# Designing an antibody Fv against a STAS/SEC14 domain-containing protein

The target is a STAS/SEC14 domain-containing protein from Alphaproteobacteria.

Target sequence: MNLRLQPVQVATGSDDQESQLVFHEGFLVAVLVRLSDEHGADIGKWFLEAGFGRVDDPNPPIFADLDEAQAWITSQLA

Starting Fv, numbered sequentially along each chain: VH: QVQLLESGAVLARPGTSVKISCKASGFLFVIAYIHWVKQRPGQGLEWIGGNRALSGTTMYDPKFQGRVTITADTSTSTVFMELSSLRSEDTAVYYCARFRPSGFEYWGQGTLVTVSS VL: DIQMTQSPSSLSASVGDRVTITCKASQDISNDLSWYQQKPEKAPKSLIYYADRLKDGVPSRFSGSGSGTDYTLTISSLQPEDFATYYCLQSYSLPWTFGGGTKVEIK

All structures and outcomes here are computed by a structural model, and none has been verified by measurement.

## Heavy-chain CDR-H1 and CDR-H3

Problem: Heavy-chain Val30 has no steady target contact, while Pro101 rests against target Leu35, His39, Phe47 and Ile62. What does V30I + P101L do?

Solution: It is predicted to stabilize the complex and becomes the running best. Ile30 makes no lasting contact either. Leu101 keeps Leu35, Phe47 and Ile62, although two hydrogen bonds to His39 disappear nearby. Leucine may suit this hydrophobic patch, but the pair alone cannot establish that.

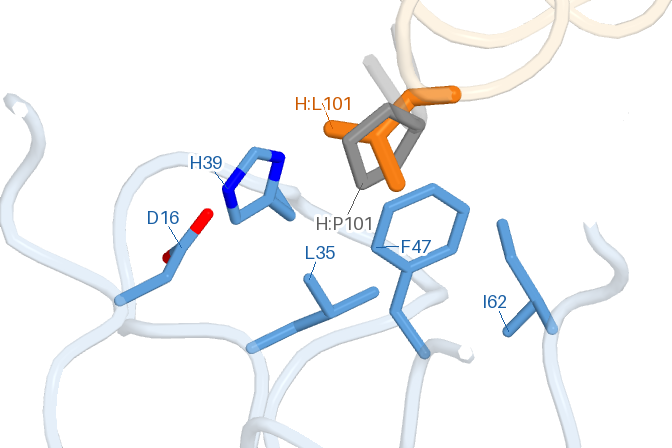
Heavy-chain P101L near target Leu35, Phe47 and Ile62, with the old side chain gray, the new one orange and target residues blue. Throughout, dashed lines are the polar contacts of just the one model drawn; the description keeps to bonds found in a majority of the models.

Problem: Heavy-chain Phe27 grazes target Thr12 and Gly13. How does F27I fare?

Solution: The prediction hardly moves, and Phe27 stays. Isoleucine still brushes Thr12, suggesting that an aromatic ring is optional here.

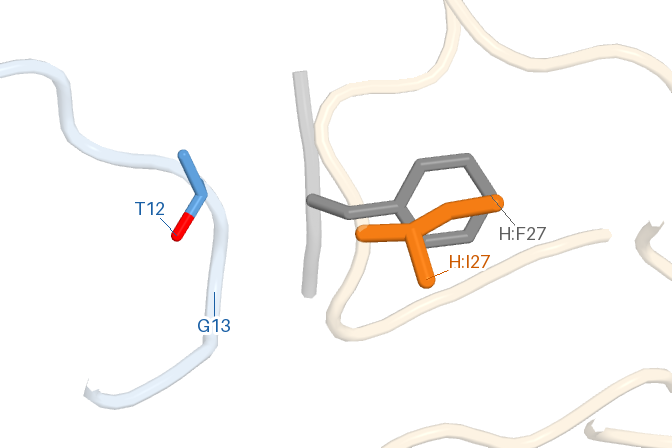
Heavy-chain F27I beside target Thr12 and Gly13.

## Around target Asp56 and Asn59

Problem: Light-chain Asp32 hydrogen-bonds to target Asn59. What follows from D32L?

Solution: The variant comes out ahead in the prediction and is carried forward. Leu32 only skims Asn59, while light-chain Leu94 gains contact with target Pro58. Removing a negative charge facing an acidic target may outweigh the lost bond.

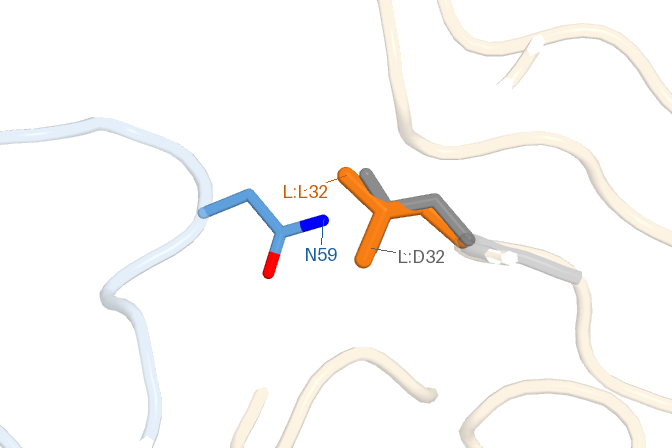
Light-chain D32L beside target Asn59.

Problem: Heavy-chain Phe99 lies against target Asn59. What is the effect of F99Y?

Solution: The variant is a poorer predicted binder and is dropped. Tyr99 adds a hydrogen bond to Asn59, but light-chain Ser91 loses one, and light-chain Leu94 leaves target Pro58. A polar group here may disturb its neighbours more than it contributes.

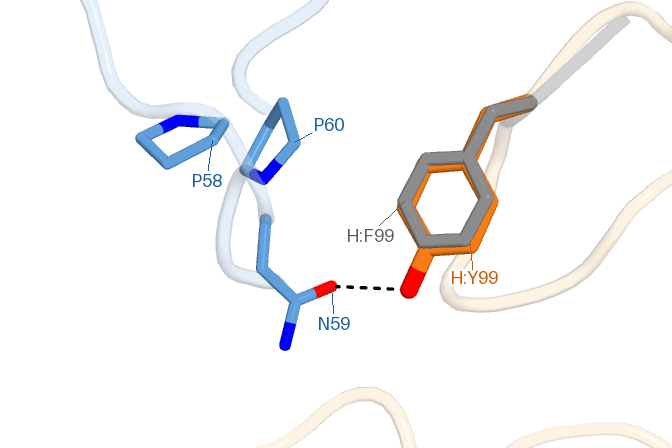
Heavy-chain F99Y near target Pro58, Asn59 and Pro60.

Problem: Heavy-chain Tyr33 hydrogen-bonds to target Asp56. Heavy-chain Arg100 contacts target Phe47 and forms salt bridges with Asp16 and Glu49. What happens with Y33R + R100T?

Solution: The pair falls far behind in the prediction and is discarded. The model cannot place the binder reliably, so the new contacts are unknown. Losing the ring, the salt bridges or both could be responsible.

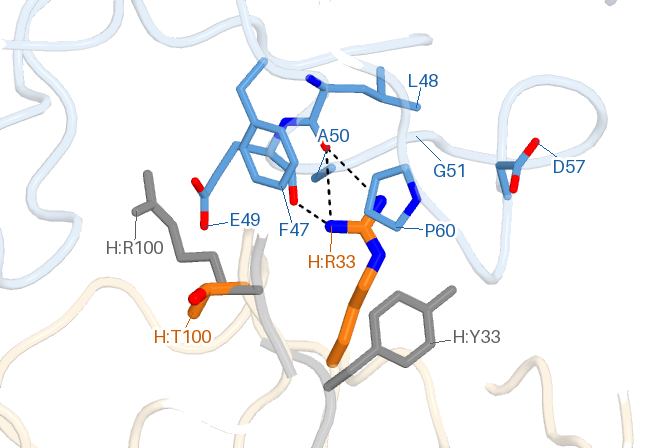
Heavy-chain Y33R + R100T with target residues including Phe47, Glu49 and Gly51.

Problem: Light-chain Ser91 hydrogen-bonds to target Asn59 through both backbone and side chain. How does S91A compare?

Solution: The mutation is predicted to stabilize the complex, giving a new running best. Ala91 retains the backbone bond, and heavy-chain Tyr33 gains contact with target Pro60. The hydroxyl may not have repaid the cost of shedding its water.

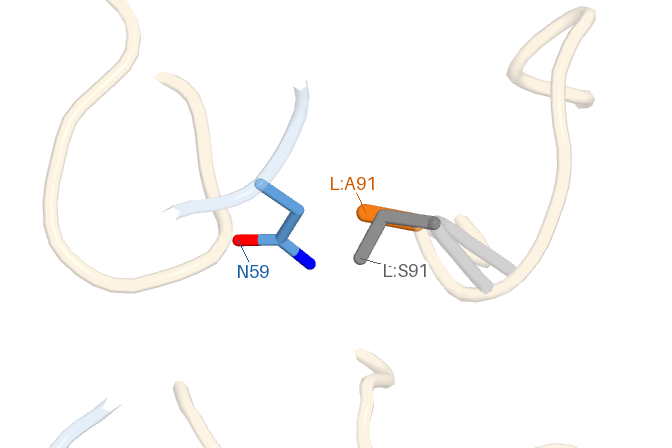
Light-chain S91A beside target Asn59.

Problem: Heavy-chain Arg52 forms a salt bridge with target Asp56, bonds to the Gly51 backbone and touches Phe52. Heavy-chain Met59 contacts target Pro58. What does R52N + M59G do?

Solution: It yields a better predicted binder, and both mutations are kept. Neither new residue holds a steady contact. Instead, heavy-chain Ser55 bonds to the Gly51 backbone, heavy-chain Thr58 meets Pro58, and heavy-chain Ile31 reaches target Thr12. Smaller side chains may let CDR-H2 settle closer, though their separate effects are unknown.

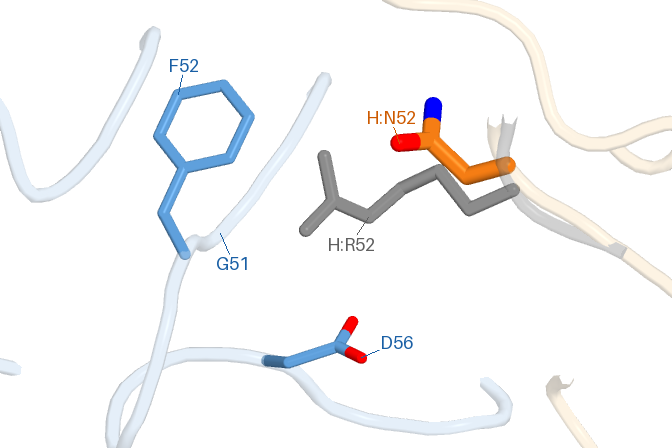
Heavy-chain R52N near target Gly51, Phe52 and Asp56.

## The target loops around Asp42 and Thr12

Problem: Light-chain Arg53 forms a salt bridge with target Asp42. What comes of R53F?

Solution: It is predicted to destabilize the complex severely, so Arg53 remains. The phenylalanine lies along target His39, Gly40, Ala41 and Asp42. Broader contact apparently cannot replace charge pairing on this acidic loop.

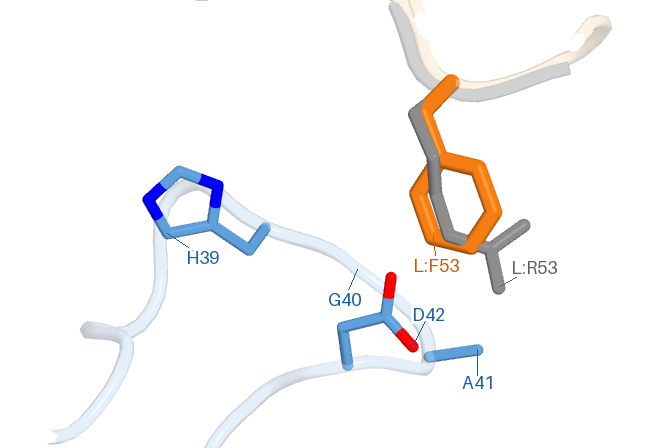
Light-chain R53F beside target His39, Gly40, Ala41 and Asp42.

Problem: Heavy-chain Phe27 now sits against target Thr12. How does F27Q fare?

Solution: This variant is a much poorer predicted binder and is set aside. Gln27 only grazes target Ala11 and Gly13, and the backbone hydrogen bond between heavy-chain Leu28 and Ala11 disappears. Since isoleucine was tolerated, a hydrophobic residue probably helps hold CDR-H1 in position.

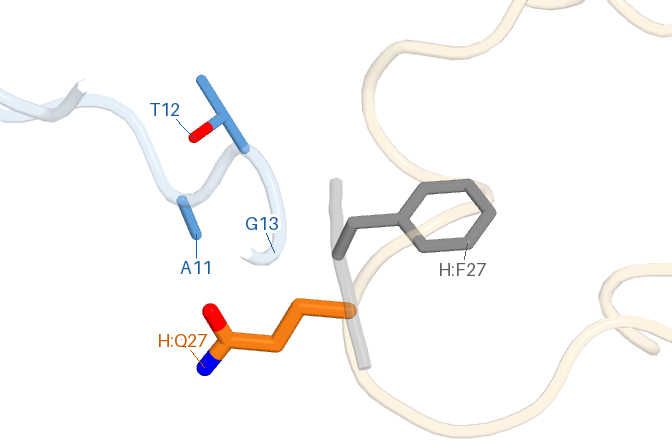
Heavy-chain F27Q near target Ala11, Thr12 and Gly13.

## The heavy-chain loops and light-chain framework

Problem: Heavy-chain Phe99 still contacts target Asn59. What does F99H do?

Solution: The variant comes out far behind in the prediction, and Phe99 stays. His99 has no stable contact, and heavy-chain Arg100 and Leu101 lose target Phe47 and Ile62, respectively. Together with the tyrosine result, this suggests that a wholly nonpolar ring helps seat CDR-H3.

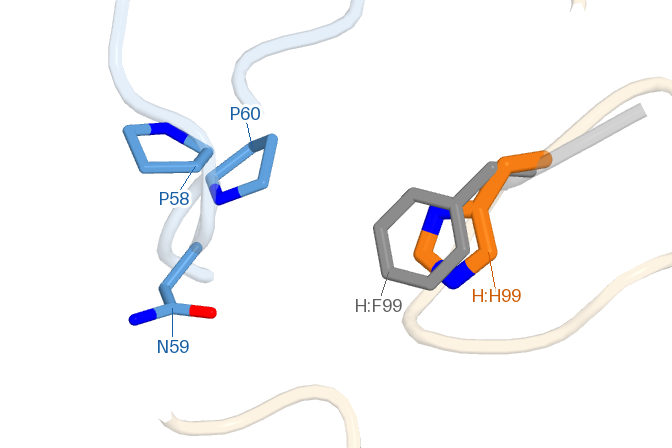
Heavy-chain F99H near target Pro58, Asn59 and Pro60.

Problem: Heavy-chain Ile30 has no steady target contact. What does the reversal I30V show?

Solution: Predicted binding is about the same, and Ile30 is retained. Valine makes no lasting contact either, which points to P101L as the likely source of the first variant's gain.

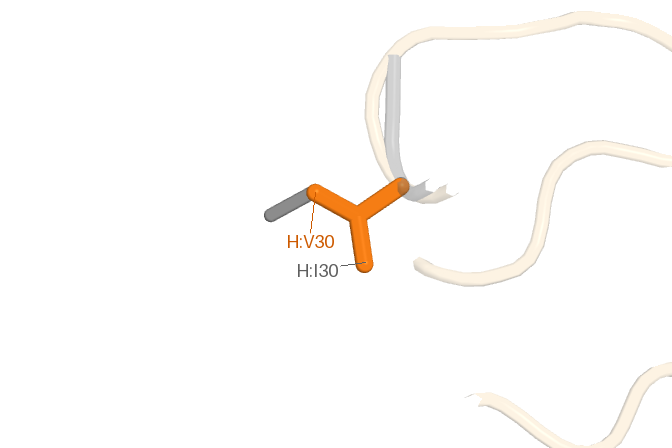
Heavy-chain I30V, with no target residue close enough to be drawn.

Problem: Heavy-chain Ile31 touches target Thr12 and Glu49. How does I31L compare?

Solution: The two are level in the prediction, so the running best stands. Leu31 contacts target Val31, Glu49 and Ala50. The site seems to accept either aliphatic shape.

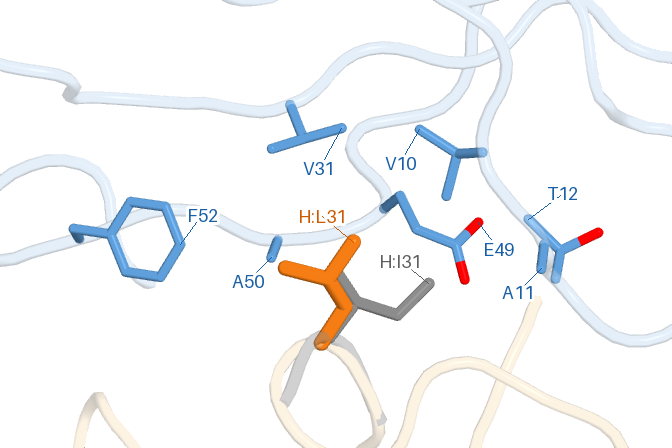
Heavy-chain I31L near target Thr12, Val31, Glu49 and Ala50.

Problem: Heavy-chain Leu101 nestles against target Leu35, Phe47 and Ile62. What follows from L101F?

Solution: Predicted stability is essentially unchanged, and leucine stays. Phe101 keeps Leu35 and Phe47 and trades Ile62 for His39. The patch appears to accommodate a ring without rewarding the extra bulk.

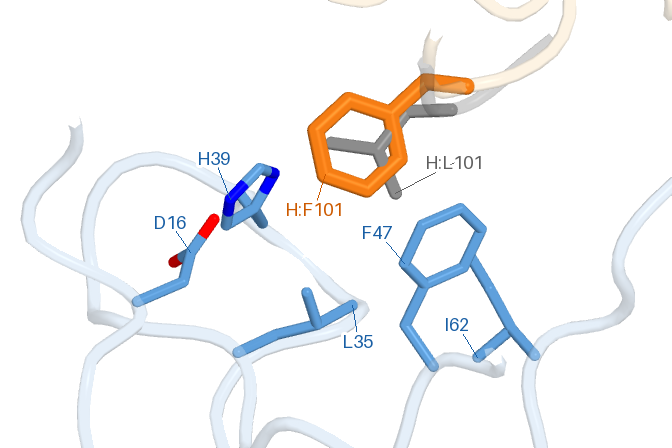
Heavy-chain L101F near target Leu35, His39, Phe47 and Ile62.

Problem: Heavy-chain Ile31 contacts target Thr12 and Glu49. Heavy-chain Tyr33 rests on target Ala50 and hydrogen-bonds to Asp56 and the Gly51 backbone. What does I31L + Y33N do?

Solution: The pair is predicted to destabilize the complex greatly and is rejected. Leu31 preserves both contacts, but Asn33 merely brushes target Pro58. Because I31L alone was neutral, Y33N is the likely cause: asparagine seems too short to replace tyrosine's packing and bonds.

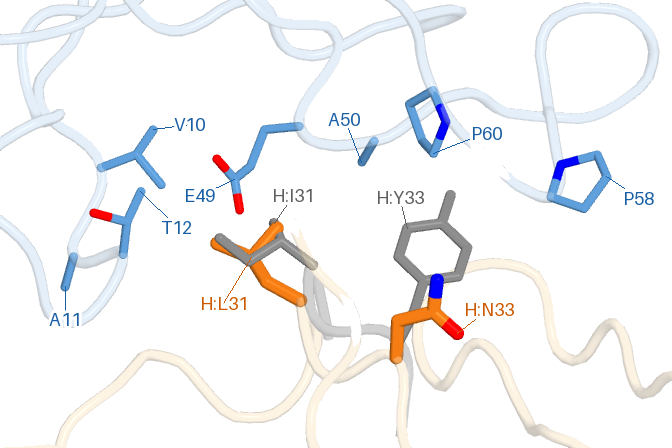
Heavy-chain I31L + Y33N near target Thr12, Glu49, Ala50 and Pro58.

Problem: Heavy-chain Leu54 leans on target Phe52, and light-chain Tyr49, in the framework, hydrogen-bonds to target His39. How does heavy-chain L54I + light-chain Y49S fare?

Solution: The variant is a better predicted binder and becomes the running best. Ile54 keeps the Phe52 contact, while Ser49 has no steady partner. These contacts do not explain the gain, and neither mutation can be credited alone.

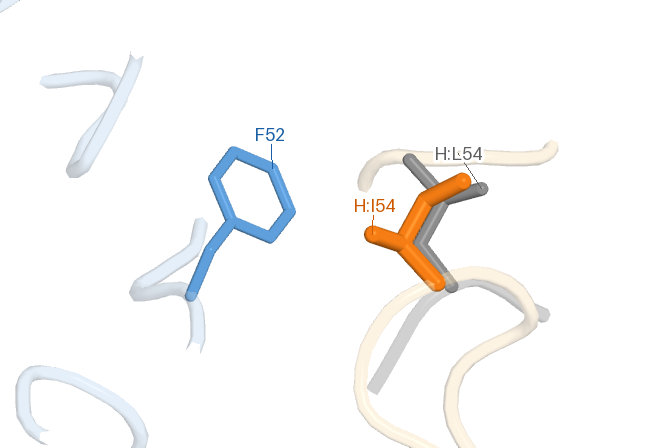
Heavy-chain L54I beside target Phe52.

## The interface as a whole

That variant is the best overall, far ahead of the start in the prediction and with a confidently modelled interface. It carries heavy-chain V30I + R52N + L54I + M59G + P101L and light-chain D32L + Y49S + S91A.

Final sequence: VH: QVQLLESGAVLARPGTSVKISCKASGFLFIIAYIHWVKQRPGQGLEWIGGNNAISGTTGYDPKFQGRVTITADTSTSTVFMELSSLRSEDTAVYYCARFRLSGFEYWGQGTLVTVSS VL: DIQMTQSPSSLSASVGDRVTITCKASQDISNLLSWYQQKPEKAPKSLISYADRLKDGVPSRFSGSGSGTDYTLTISSLQPEDFATYYCLQAYSLPWTFGGGTKVEIK

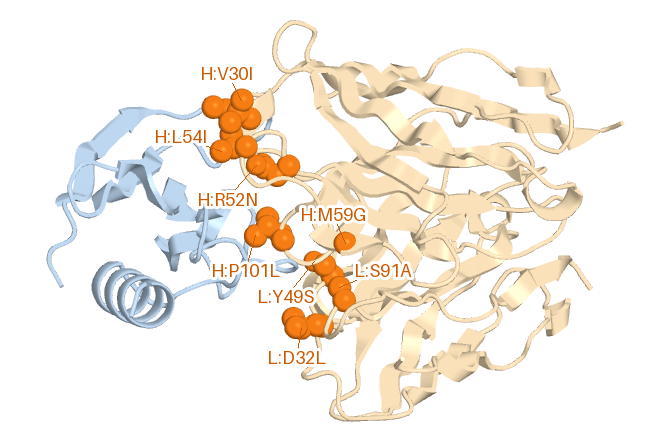
The final complex, with the target pale blue, the binder pale orange and side chains that differ from the start as orange spheres.

The predictions favor positive charges facing the target's acidic residues. Light-chain Arg53 pairs with Asp42, heavy-chain Arg100 with Asp16 and Glu49, and heavy-chain Arg98 with Glu49, although only Arg53 was varied alone.

They also favor hydrophobic heavy-chain residues: leucine or phenylalanine at 101 against target Leu35 and Phe47, phenylalanine or isoleucine at 27 by target Thr12, and isoleucine or leucine at 31. Heavy-chain Tyr33 spans target Ala50, Gly51 and Asp56, and heavy-chain Ile54 covers target Phe52. Around target Asn59, the preference is for nonpolar side chains, namely heavy-chain Phe99 and light-chain Leu32 and Ala91. Smaller residues at heavy-chain 52 and 59 are favored as a pair.

The predictions argue against polar replacements at heavy-chain 27 and 99, shortening heavy-chain Tyr33, and exchanging light-chain Arg53 for a neutral ring. Extra hydrogen bonds to target Asn59 are not worth pursuing for their own sake, since two favored mutations each remove one.